The target was a lipocalin-like domain-containing protein, and the binding site lay across several of its loops and neighbouring strands.

Target sequence: MKRALLILLTISTIIYASCKKNIDGPGEIYGKWRLTETLNDPGDGSGRYEKVKGPAKYLTLDKAGRFEGDAVPELQTFKVLDSIRLEVTLTTLSKPITYYYKVTATTLVLNPPCFEGCGLKFVRQ

Starting design, a 72-residue minibinder: SLIRRIIRIIRRKFRRFQQLLQQILQQLRQGPSPRQQQALEAQLDMMEEMLAYMMVQYRQELEEAERLERLQ

The binder's first helix lay against the target loop from Asp41 to Asp44 and reached target Phe115 and Glu116. Its second helix covered the strand residues Leu90, Ile97 and Thr98, along with loop residues Thr92, Leu93 and Pro112 to Phe115. All structures and binding changes described here were predicted by computation, not measured in a laboratory. Each mutant was built from and compared with the reference, the best design up to that point.

Lys13Leu and Phe17Ile, made together in the first helix, sent computed binding far down. Lys13 had hydrogen-bonded to the backbone of target Asp41 and rested against Pro42, Gly43 and Glu116, while Phe17 had met target Phe115. The mutant could not be placed reliably on the target, and the effects of the two substitutions could not be separated.

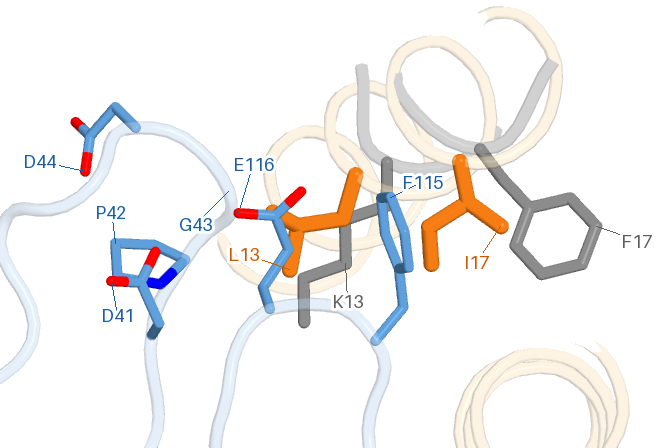
Lys13Leu and Phe17Ile are laid onto the reference pose, with old side chains gray, new ones orange, and target residues, including Asp41 and Phe115, blue. Dashes in these pictures mark polar contacts in a single prediction; some don't hold up in repeat predictions, and the text doesn't count them.

With Lys13Ile and Glu49Leu, computed binding again went down sharply, leaving no dependable bound model. Glu49, in the second helix, had hydrogen-bonded to the backbone and side chain of target Thr98. Hydrocarbon side chains cannot make the hydrogen bonds seen at either position, so either substitution could have been responsible.

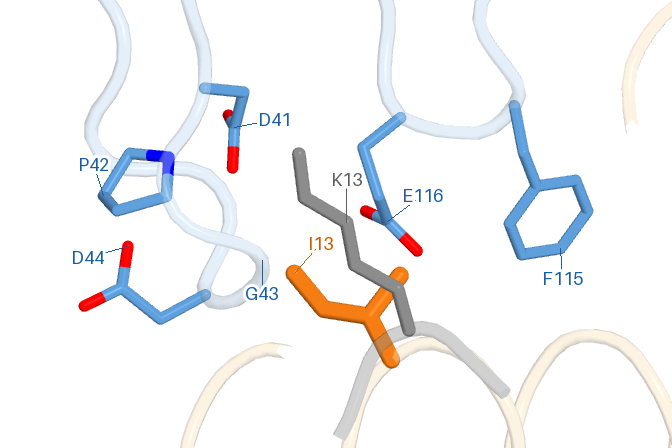
Lys13Ile is overlaid on the reference pose near target Asp41 to Asp44, Phe115 and Glu116.

Met50Leu alone brought computed binding steeply down. From the second helix, Met50 had nestled against target Pro113 and Phe115; with leucine, the binder's position became uncertain. Both residues are hydrophobic, which suggests that leucine's shorter, branched shape was the problem.

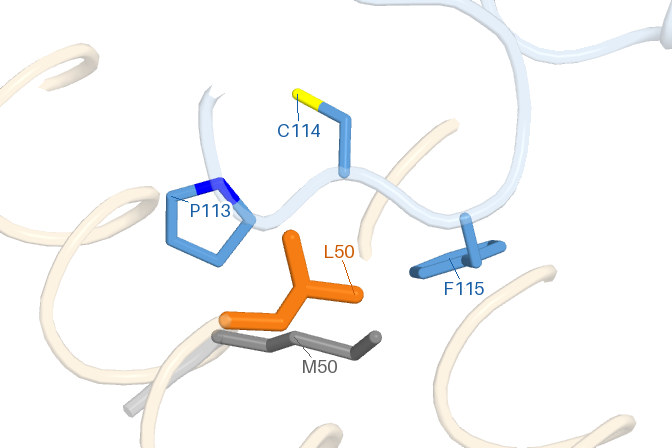
Met50Leu is shown with target Pro113, Cys114 and Phe115.

Pairing Phe17Tyr with Glu49Leu also drove computed binding far down, and no trustworthy complex emerged. The mutant added a hydroxyl to the ring facing target Phe115 and removed the polar partner of target Thr98. Glu49Leu was now common to two large losses, though neither isolated it.

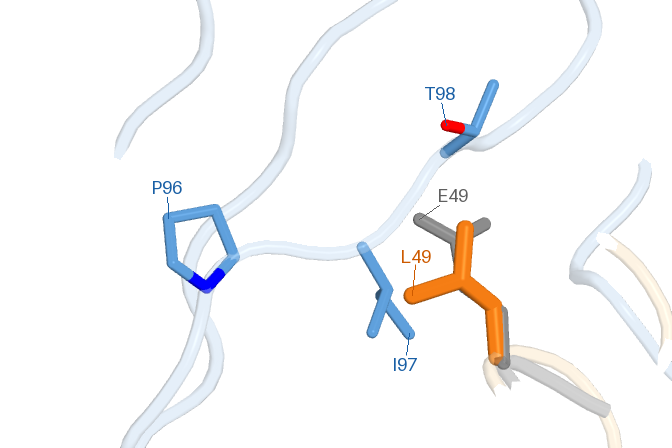
Glu49Leu is superimposed on the reference pose beside target Pro96, Ile97 and Thr98.

Leu20Met left computed binding about level, and the reference stayed. Methionine touched target Phe115 from the first helix just as leucine had, so the two seemed interchangeable here.

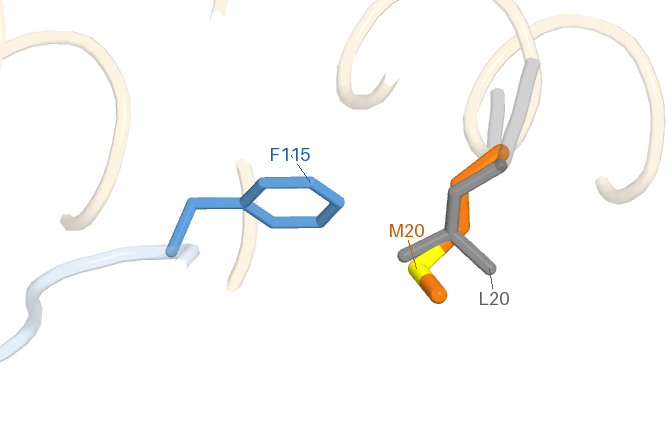
Leu20Met appears next to target Phe115.

After Val56Tyr, computed binding went down a long way. Valine, in the second helix, had sat against target Thr92 and Leu93. The much larger tyrosine may not have fitted there, although the mutant gave no reliable structure in which to check.

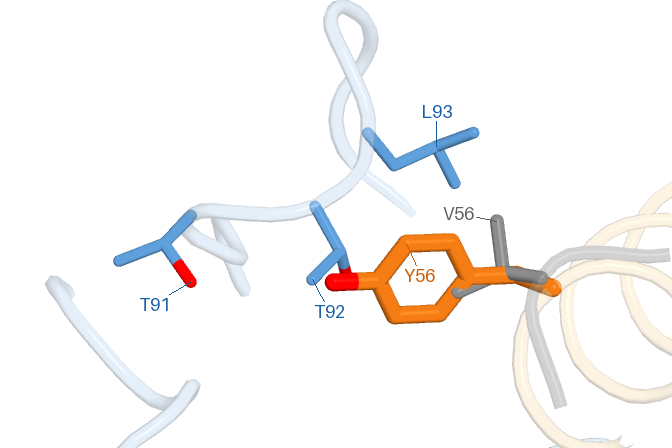
Val56Tyr is laid onto the reference pose with target Thr91, Thr92 and Leu93.

Met54Glu made computed binding go up. Methionine, in the second helix, had simply leaned on target Phe115, whereas glutamate hydrogen-bonded to that residue's backbone and touched Cys114. Binder Lys13 also gained a salt bridge to target Glu116, while binder Arg16 and Leu20 drew away from Phe115. The new polar contacts plausibly outweighed the cost of putting a negative charge near Glu116. This mutant became the reference.

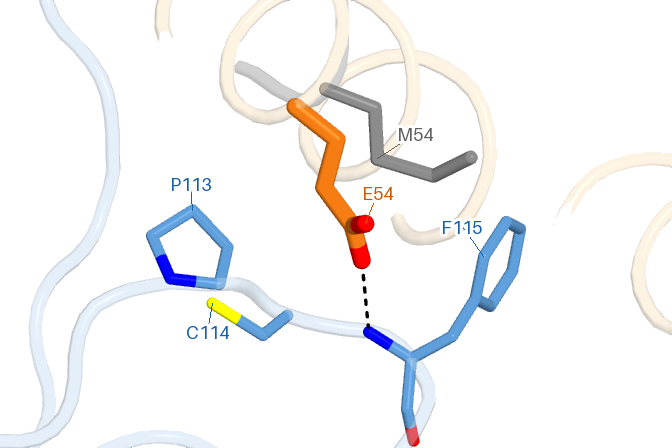
Met54Glu is shown beside target Pro113, Cys114 and Phe115.

Tyr53Val took computed binding far down. The tyrosine had reached from the second helix across target Leu90, Ile97, Pro112, Pro113 and Cys114. Valine was probably too small to span these strand and loop surfaces, and the binder no longer had a well-defined placement.

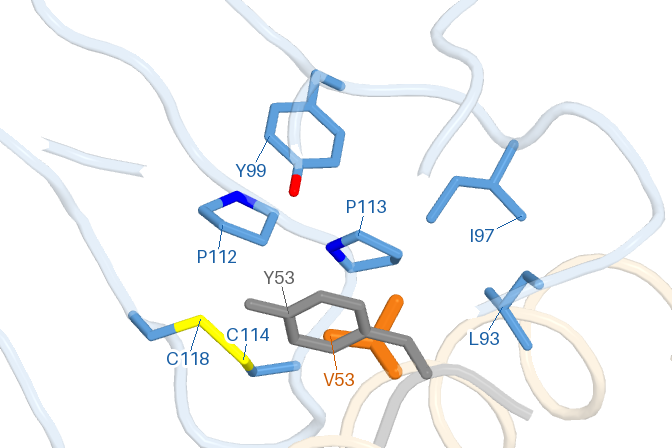
Tyr53Val is overlaid on the reference pose among target residues including Ile97, Pro112, Pro113 and Cys114.

When Leu20Arg was combined with Glu49Gln, computed binding went up. Arg20, like the leucine before it, only grazed target Phe115. Gln49 kept the contact with target Ile97 and the hydrogen bonds to Thr98, which evidently needed no negative charge. Elsewhere, binder Lys13 and Phe14 settled against Phe115, Lys13 lost its salt bridge, and binder Glu54 no longer lay close to target Glu116. Neither substitution could be credited alone, and both joined Met54Glu in the reference.

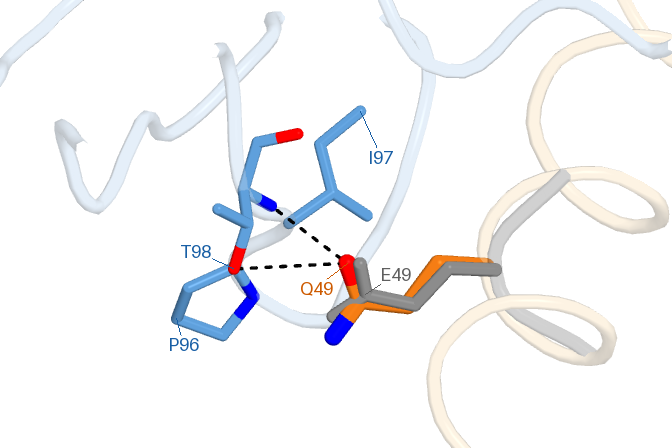
Glu49Gln appears with target Pro96, Ile97 and Thr98.

Arg16Lys, in the first helix, hardly moved computed binding and was not kept. Lysine preserved both the hydrogen bond to the backbone of target Gly43 and the salt bridge with Glu116, suggesting that either long, positive side chain could serve.

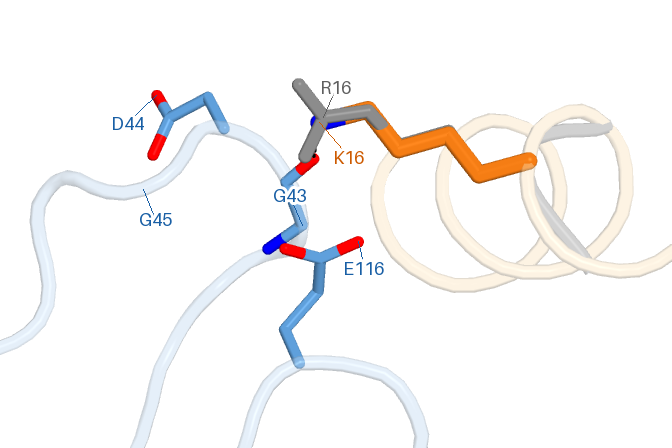
Arg16Lys is shown with target Gly43, Asp44, Gly45 and Glu116.

With Phe17Leu, computed binding went down. Leucine still reached target Phe115, but binder Phe14 and Leu51 lost their contacts with it. The phenylalanine may therefore have helped organize a hydrophobic cluster around the target's ring.

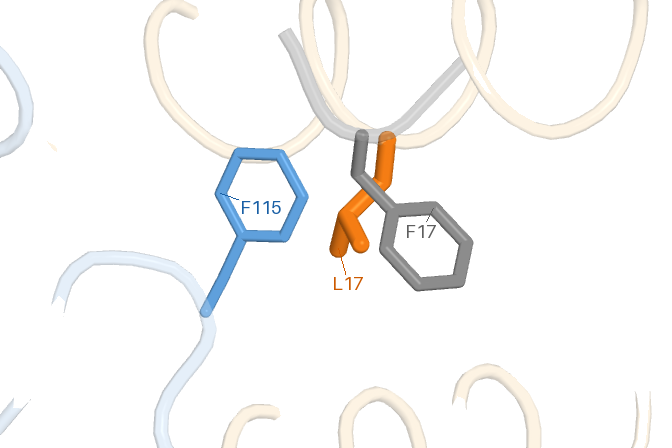
Phe17Leu is drawn beside target Phe115.

Ile9Tyr, early in the first helix, brought computed binding down as well. Both side chains rested on target Pro42, so the contacts did not explain the loss.

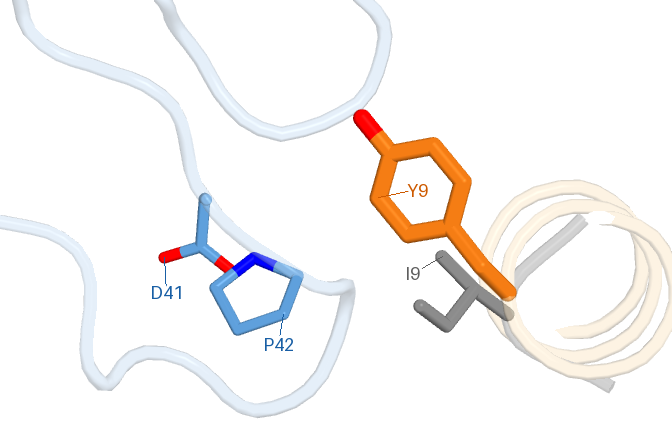
Ile9Tyr appears near target Asp41 and Pro42.

Phe17Val pushed computed binding down. Valine kept a contact with target Phe115, but binder Lys13 and Phe14 lost theirs, and binder Gln49 lost its hydrogen bond to the side chain of target Thr98. As with leucine, a smaller residue seemed to loosen its neighbours, despite new contacts with target Asp44 and Cys114 elsewhere.

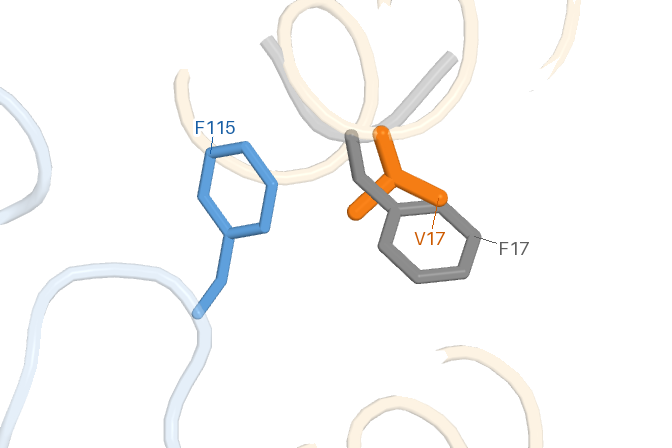
Phe17Val is shown against target Phe115.

Ile10Phe sent computed binding far up. Isoleucine had made no lasting contact with the target, whereas phenylalanine extended from the first helix to target Phe115. Enclosing that ring with another aromatic side chain probably explained the gain, even though binder Lys13 gave up its hydrogen bond to target Asp41. The substitution was carried into the reference.

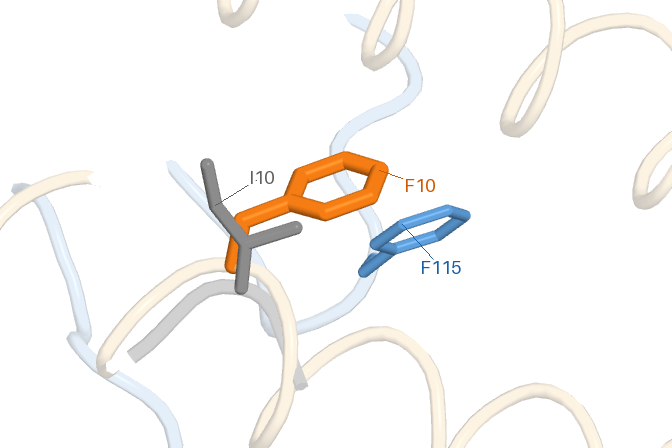
Ile10Phe is drawn with target Phe115.

Under Ile9Phe plus Arg16Asn, computed binding went down markedly. Phe9 touched target Asp41 as well as Pro42. Asn16 retained the hydrogen bond to target Gly43 but, being short and neutral, lost the salt bridge to Glu116. Binder Phe10 also left target Phe115, and binder Arg12 and Lys13 lost contacts with Pro42. Both substitutions may have contributed, since a ring at position 9 had already been unfavorable alone.

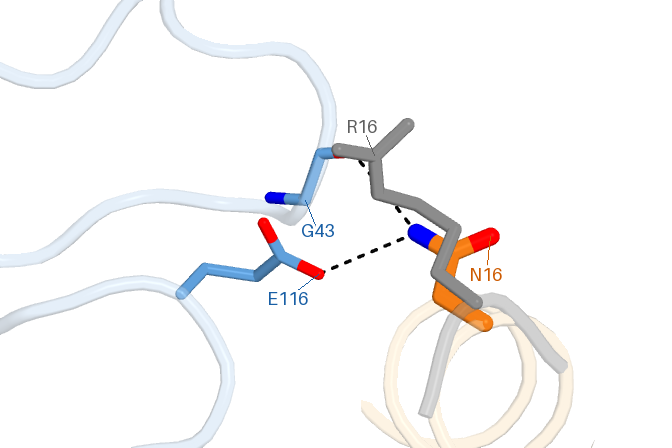
Arg16Asn appears with target Gly43 and Glu116.

Met50Gln left computed binding essentially unchanged, so methionine stayed. Glutamine maintained the contacts with target Pro113 and Phe115 and added a hydrogen bond to the Cys114 backbone, while binder Gln49 lost one to target Thr98. Set beside Met50Leu, this suggested that length and flexibility mattered more here than hydrophobicity.

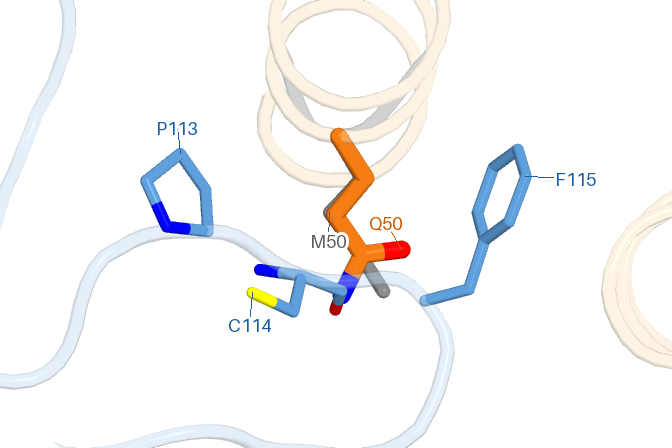
Met50Gln is shown near target Pro113, Cys114 and Phe115.

The best design overall carried Ile10Phe, Leu20Arg, Glu49Gln and Met54Glu. Its computed binding was far above that of the start, and its interface was modelled with confidence.

Final sequence: SLIRRIIRIFRRKFRRFQQRLQQILQQLRQGPSPRQQQALEAQLDMMEQMLAYEMVQYRQELEEAERLERLQ

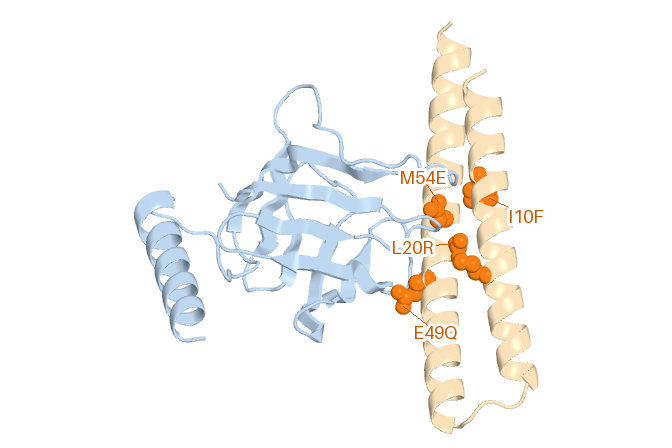
The whole final complex shows the target in pale blue, the binder in pale orange, and side chains that differ from the start as orange spheres.

For this target, the predictions favored a binder that surrounded target Phe115 with aromatic and hydrophobic side chains, supplied here by Phe10, Phe14, Phe17, Met50 and Leu51. Around that cluster, they favored polar partners: binder Glu54 for the backbone of target Phe115, arginine or lysine at binder position 16 for target Gly43 and Glu116, and glutamine or glutamate at position 49 for target Thr98. In the final model, binder Arg20 also bonded to the Phe115 backbone and paired with Glu116. The binder's second helix was best served by a long, flexible residue at 50, the broad tyrosine at 53 and the compact valine at 56.

The predictions argued against smaller aliphatic residues at binder positions 17 and 53, leucine at 50, and bulky rings at 9 and 56. Hydrophobic replacements at 13 and 49 and asparagine at 16 also looked unfavorable, though each was seen only alongside another substitution.